Q: The target is bacterial methylglyoxal synthase: MPLTIGMIAHDRKKPELAQWASDHAGLIMRHRIVATATTGSVLKQSMPDLEIRLVKSGPLGGDQQIGAMIAQGELDALFFFPDPLQAQPHDVDVKALLRLVLVYDIPAAFSPRTATALAQSGLLKG

The starting design is a 75-residue minibinder: SDVLNEPGLSEAERKMVRVLREYMREGEMSEEKAERAFRKLRRFAPEIEGAGDLEAEIAIMEAVRLLRIEEAAAQ

How does it sit on the target?

A: Mainly through its third helix. Binder Leu54, Ile58 and Met61 cover a largely nonpolar stretch including target Pro84, Val94, Leu98 and Leu102. Binder Glu62, Arg65 and Arg68 make polar contacts, and Ile69 rests against target Ala117 and Leu118. Every target residue discussed here is numbered above 80, so lower numbers mean the binder. All structures and outcomes come from computational prediction, with no laboratory measurement behind them.

Q: Binder Met61 lies against target Leu98, Leu102 and Phe110. Is M61V harmful or helpful?

A: Helpful, according to the prediction, so this mutant becomes the parent, the design that further changes build on. Valine touches the same residues, and may fill this nonpolar site with less flexibility to give up.

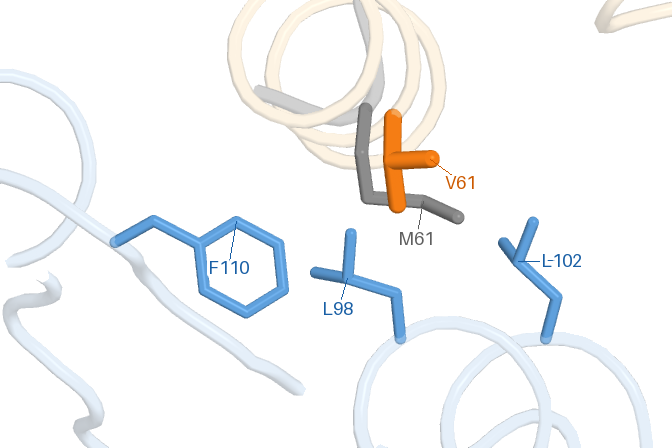
M61V beside target Leu98, Leu102 and Phe110, with the old side chain gray, the new one orange and target residues blue. Throughout, dashed lines are the polar contacts of just the one model drawn; the text goes by what most predictions agree on, which may be fewer bonds.

Q: Arg65 forms a salt bridge with target Asp105, hydrogen bonds to the Ile106 backbone and touches Val101 and Ala108. Is R65Q likely to hurt the interaction?

A: No, it is predicted to help, and it is carried forward. Glutamine gives up the salt bridge but hydrogen bonds to the backbones of both Ile106 and Ala108, while touching Pro107. Its amide, both donor and acceptor, seems well matched to this target loop.

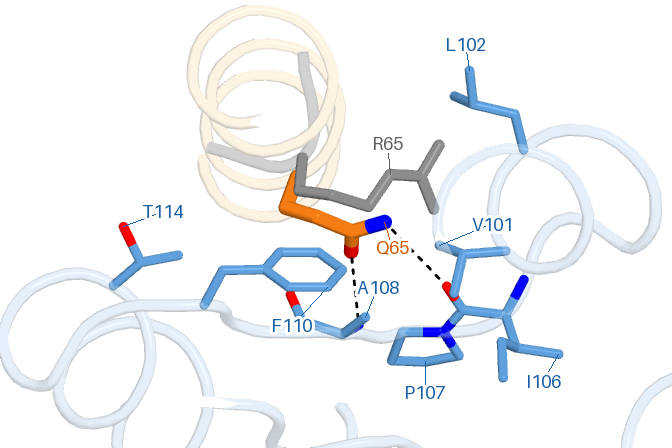
R65Q with target Val101, Ile106, Pro107 and Ala108.

Q: Ile58 contacts target Pro82, Val94, Leu98 and Phe110. With I58M, does the binder become less sticky?

A: Yes, it is predicted to be less sticky, so Ile58 stays. Methionine keeps only Pro82 and Leu98, and binder Leu54 loses target Pro84. A compact, branched side chain probably fits better than a long, flexible one.

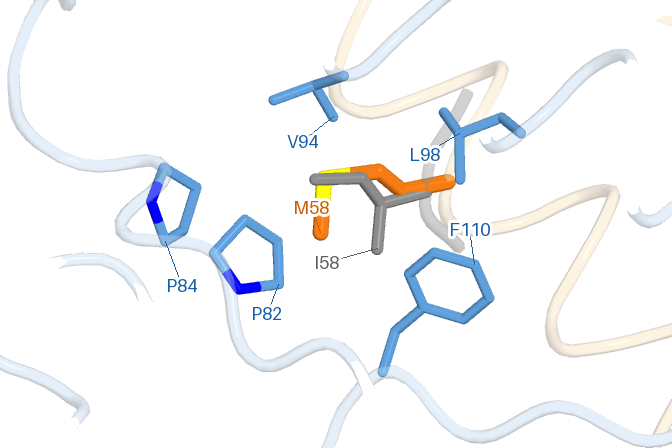
I58M among target Pro82, Val94, Leu98 and Phe110.

Q: Arg68 pairs with the charge of target Asp105, bonds to the Asp105 and Ile106 backbones, and touches Pro107 and Leu123. If we make R68I, do we lose affinity?

A: Yes, predicted affinity falls, and the parent stands. Isoleucine only grazes Leu123 and has no polar group to replace the salt bridge or hydrogen bonds, which likely explains the loss.

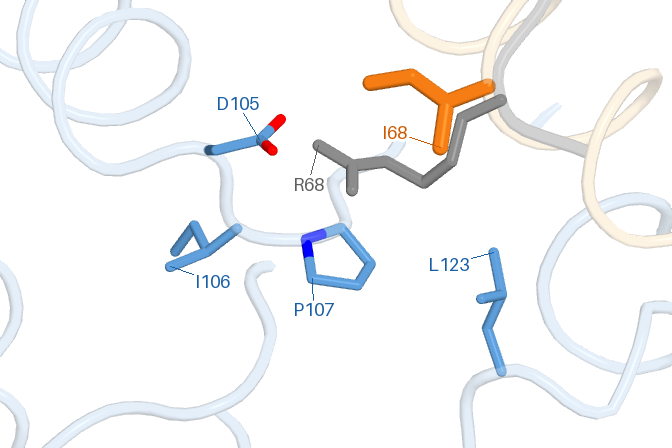
R68I near target Asp105, Ile106, Pro107 and Leu123.

Q: Ile69 rests on target Ala117, Leu118 and Ser121. Is I69L harmful or helpful?

A: Harmful, as modelled, so it is dropped. Leucine keeps Ala117 and Leu118 but misses Ser121. Binder Ala72 also loses target Leu123, and Glu26 its salt bridge to target Arg99. The two side chains are the same size, so shape appears to matter.

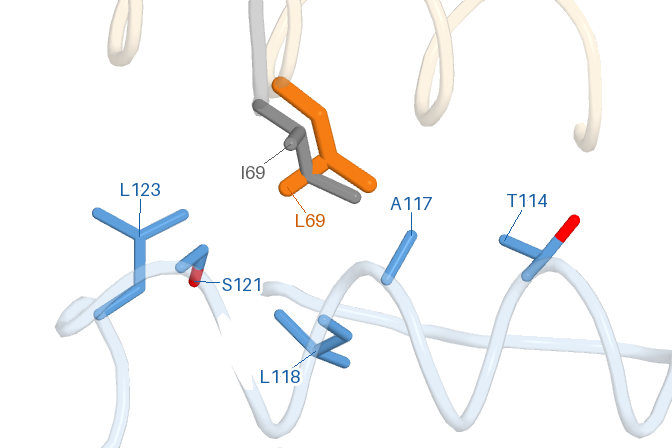
I69L against target Ala117, Leu118 and Ser121.

Q: Glu62 hydrogen bonds to the backbones of target Phe110 and Ser111 and the side chains of Ser111 and Thr114. Is E62N likely to hurt?

A: No, the predicted interaction stays about the same, and the parent keeps Glu62. Asparagine holds the Phe110 and Thr114 bonds while losing those to Ser111, suggesting that a neutral polar group can serve here.

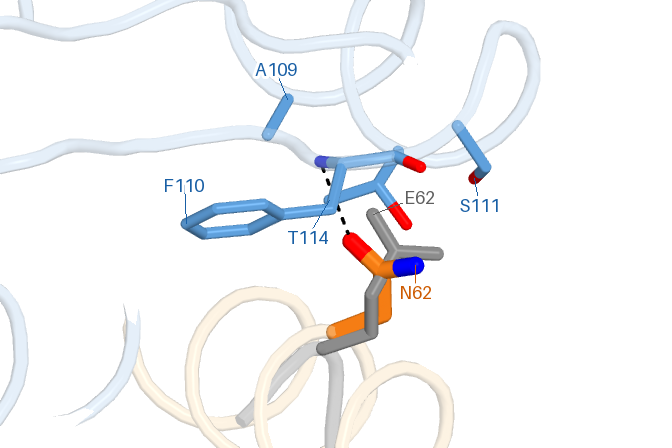
E62N beside target Phe110, Ser111 and Thr114.

Q: Leu54 sits among target Pro84, Asp91, Val94 and Lys95. Does L54A make the binder less sticky?

A: Yes, less sticky in the prediction, so Leu54 remains. Alanine makes no lasting contact with the target, presumably because a methyl group cannot span the gap.

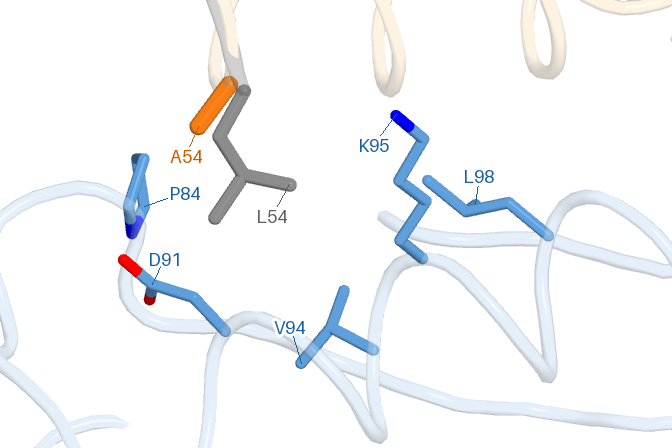
L54A with target Pro84, Asp91, Val94 and Lys95.

Q: Back at Arg68, which holds target Asp105 and the neighboring backbone, do we lose affinity with R68A?

A: Yes, computed affinity falls, and arginine stays. Alanine merely brushes Leu123. Both a small and a bulky nonpolar replacement do worse, which points to the loss of arginine's reach and polar bonds as the cause.

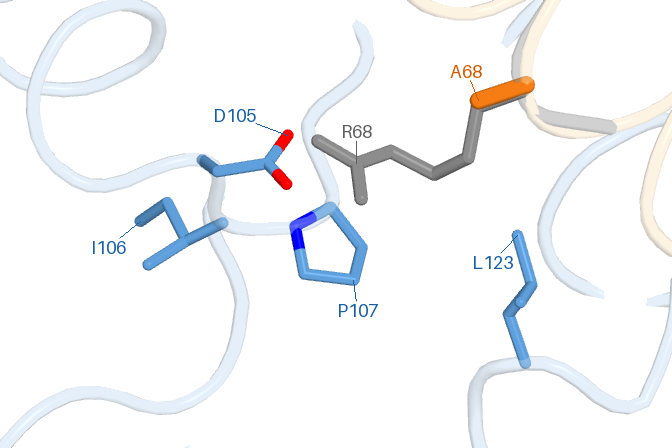
R68A near target Asp105, Ile106, Pro107 and Leu123.

Q: Val64 touches target Leu102. Does V64Y harm or help?

A: It harms predicted binding and is set aside. Tyrosine still touches Leu102, while binder Glu62 loses its bond to the target Ser111 backbone. The large ring may nudge the helix, though the contacts offer little explanation.

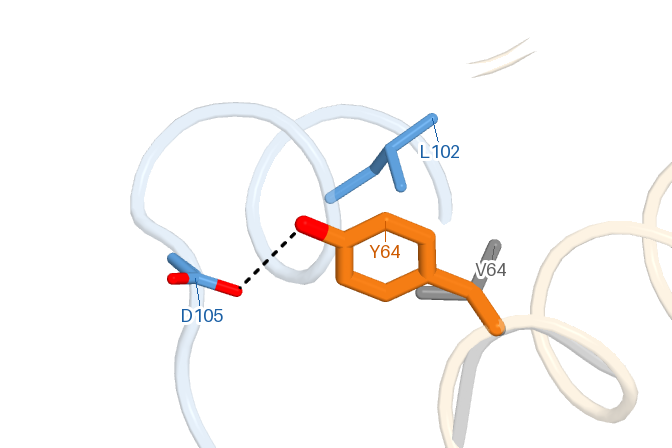
V64Y beside target Leu102 and Asp105.

Q: Is I58V likely to hurt, given that Ile58 meets target Pro82, Val94, Leu98 and Phe110?

A: No, the interaction is expected to stay about the same, and the parent is unchanged. Valine retains only Leu98. Since methionine keeps more contacts yet does worse, the branching near the backbone that valine shares with isoleucine may matter more than reach.

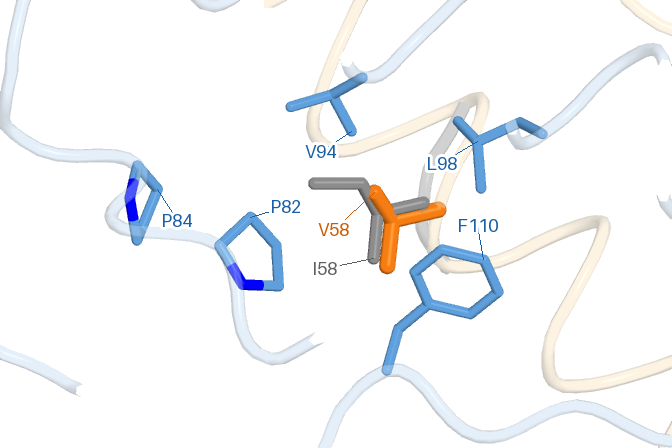
I58V among target Pro82, Val94, Leu98 and Phe110.

Q: Gln65 bonds to the backbones of target Ile106 and Ala108 and lies against Pro107. With Q65V, is the binder less sticky?

A: Yes, far less sticky by prediction, so Gln65 stays. Valine touches only Ala108, and its side chain cannot hydrogen bond. Binder Glu62 also loses its bonds to the target Phe110 and Ser111 backbones, so glutamine may help position its neighbors too.

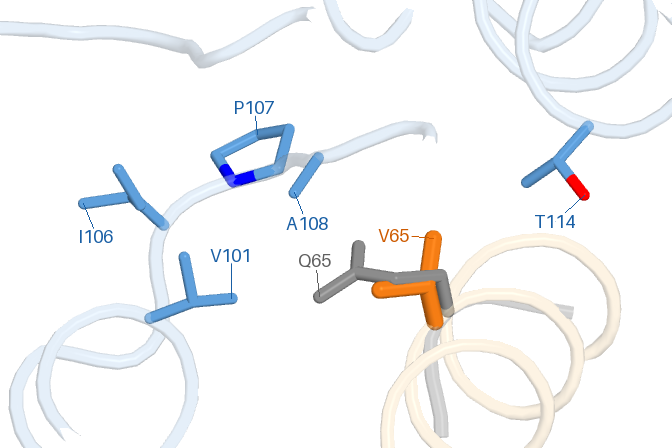
Q65V with target Ile106, Pro107 and Ala108.

Q: If we make Q65I, putting a larger nonpolar group where glutamine bonds to that loop, do we lose affinity?

A: Yes, modelled affinity falls sharply, and this mutant is dropped as well. Isoleucine reaches target Ala108 and Phe110 but bonds to neither. Extra nonpolar contact apparently cannot make up for leaving the target backbone without its partner.

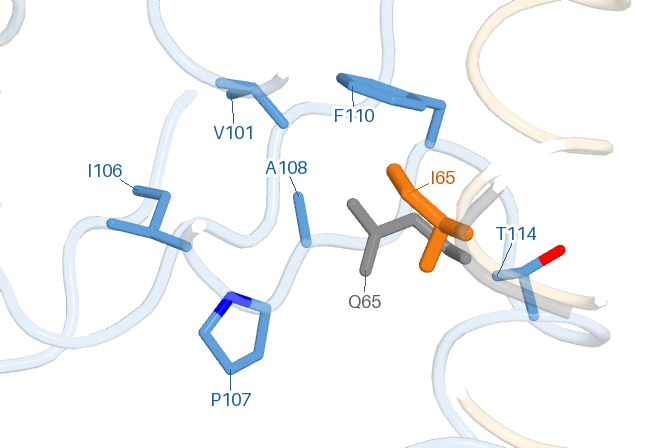
Q65I with target Ile106, Pro107, Ala108 and Phe110.

Q: Returning to Ile69, on target Ala117, Leu118 and Ser121, is I69M harmful or helpful?

A: Harmful, the prediction says, so isoleucine remains. Methionine touches the same residues. Elsewhere, binder Glu28 gains a salt bridge to target Arg99 and Ile58 loses target Leu98. These contacts give no clear reason, but together with the leucine result, the outcome suggests a preference for isoleucine's shape.

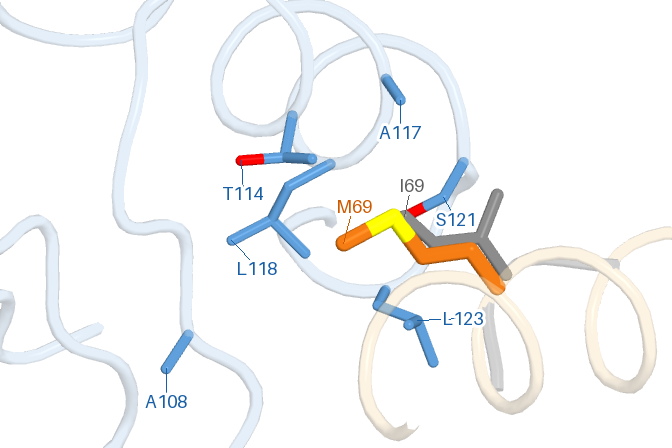
I69M against target Ala117, Leu118 and Ser121.

Q: Glu62 bonds to target Phe110, Ser111 and Thr114. Is shortening it with E62D likely to hurt?

A: No, it should help predicted binding, and this mutant is the new parent. Aspartate keeps the bonds to the Phe110 backbone and the Ser111 and Thr114 side chains. Binder Glu22 and Glu47 gain salt bridges to target Arg99 and Arg113 respectively, although a few nonpolar contacts disappear. Since the similarly sized asparagine brings no gain, short reach and negative charge may be useful together.

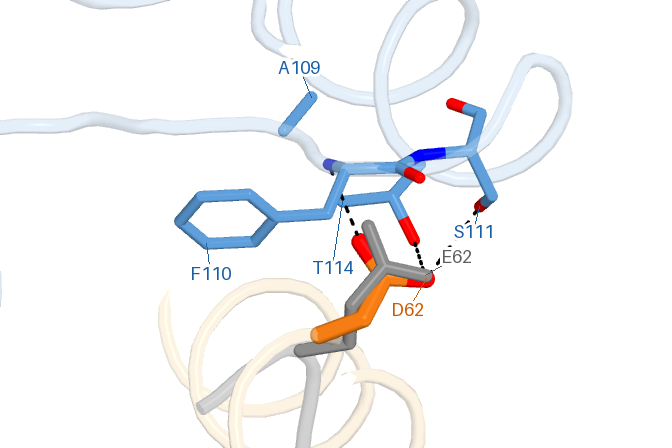
E62D beside target Phe110, Ser111 and Thr114.

Q: In this parent, Ile58 touches target Pro82, Pro84 and Val94. Does I58E leave the binder less sticky?

A: Yes, it is predicted to be much less sticky, and the change is discarded. Glutamate contacts only Leu98, and binder Leu54 and Glu55 both lose target Pro84. The likely cost is drawing a charge out of water into a nonpolar patch.

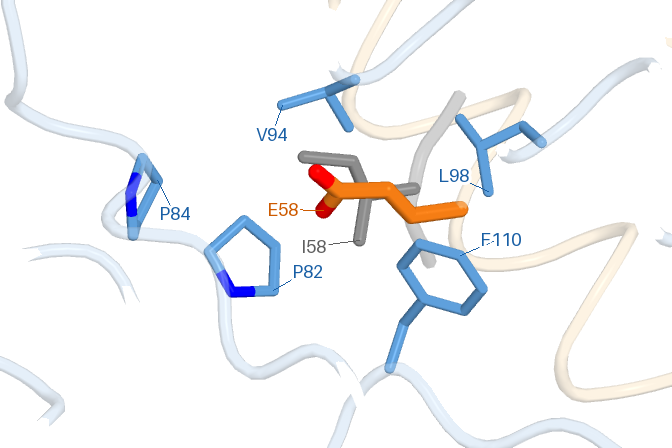
I58E among target Pro82, Pro84, Val94 and Leu98.

Q: Met29, in a binder loop, has no consistent contact with the target. If we make M29F, do we lose affinity?

A: No, predicted affinity is roughly kept, and the parent retains Met29. Phenylalanine does not engage the target either, which is probably why it matters so little.

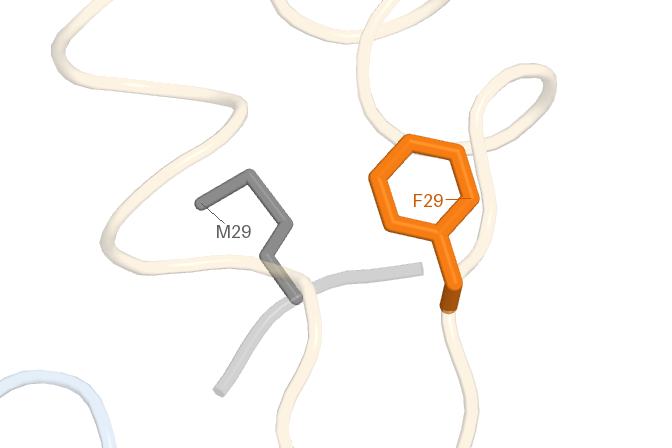
M29F, with the old binder laid onto the new pose and no target residue close enough to draw.

Q: Leu54 still meets target Pro84, Asp91, Val94 and Lys95. Is L54K harmful or helpful?

A: Neither, as computed, so leucine stays. Lysine loses Val94 and Lys95 but keeps Pro84, forms a salt bridge with Asp91 and bonds to the Gln86 backbone. Unlike alanine it reaches the target, and its polar gains seem to offset the lost packing.

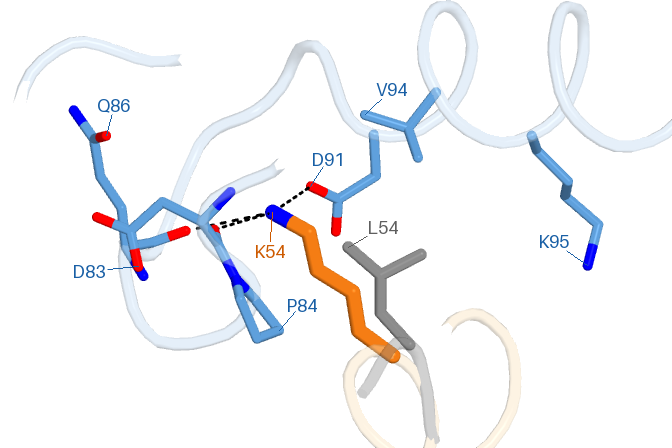
L54K with target Pro84, Gln86, Asp91, Val94 and Lys95.

Q: Val64 now only skims target Leu102. Is V64L likely to hurt the interaction?

A: No, it is predicted to help, and it is kept. Leucine also just skims Leu102, so direct contact does not explain the gain. Binder Gln65 regains target Pro107, and Glu57 replaces Glu26 in a salt bridge to target Arg99. Leucine favors helices more than valine does, and might steady this one without tyrosine's bulk.

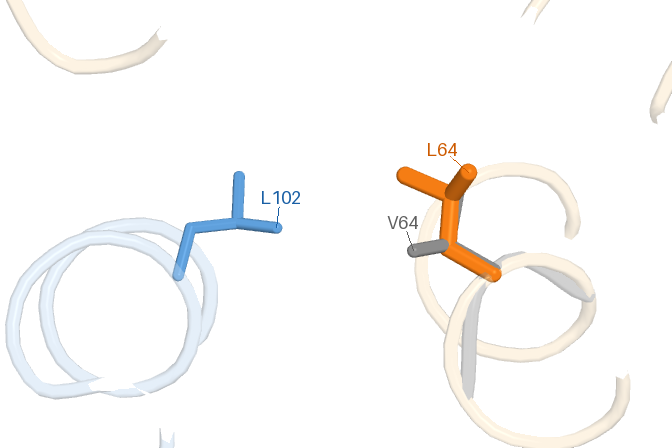
V64L beside target Leu102.

Q: Which design comes out best overall?

A: M61V/E62D/V64L/R65Q, which is predicted to be far better than the start and has a confidently modelled interface. Its sequence is: SDVLNEPGLSEAERKMVRVLREYMREGEMSEEKAERAFRKLRRFAPEIEGAGDLEAEIAIVDALQLLRIEEAAAQ

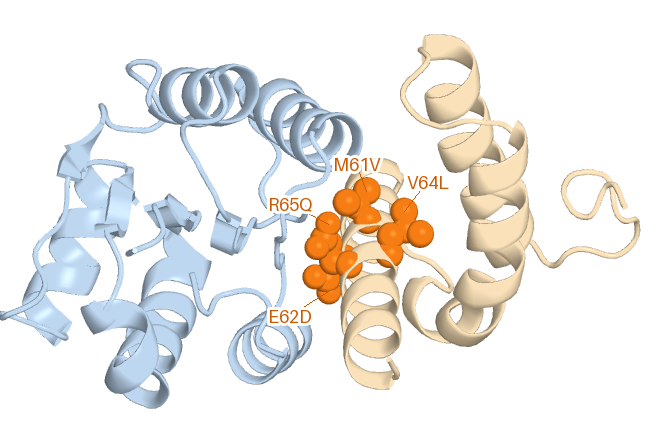
The final complex, with the target pale blue, the binder pale orange and the M61V/E62D/V64L/R65Q side chains as orange spheres.

Q: What does this target want from a binder?

A: The predictions favor a helix that combines nonpolar packing with polar bonds to the target loop running from Asp105 to Ser111. On the binder, that means glutamine at 65 for the Ile106 and Ala108 backbones, arginine at 68 for Asp105, and aspartate at 62 for Phe110, Ser111 and nearby Thr114.

For packing, they favor compact, branched side chains: isoleucine or valine at 58, valine at 61 and isoleucine at 69. Position 54 needs reach, from either leucine or lysine, and leucine does best of those tried at the peripheral position 64.

The predictions argue most strongly against a nonpolar replacement at 65 or a negative charge at 58. They also disfavor stripping the polar group from 68, alanine at 54, tyrosine at 64, methionine at 58, and even mild swaps to leucine or methionine at 69.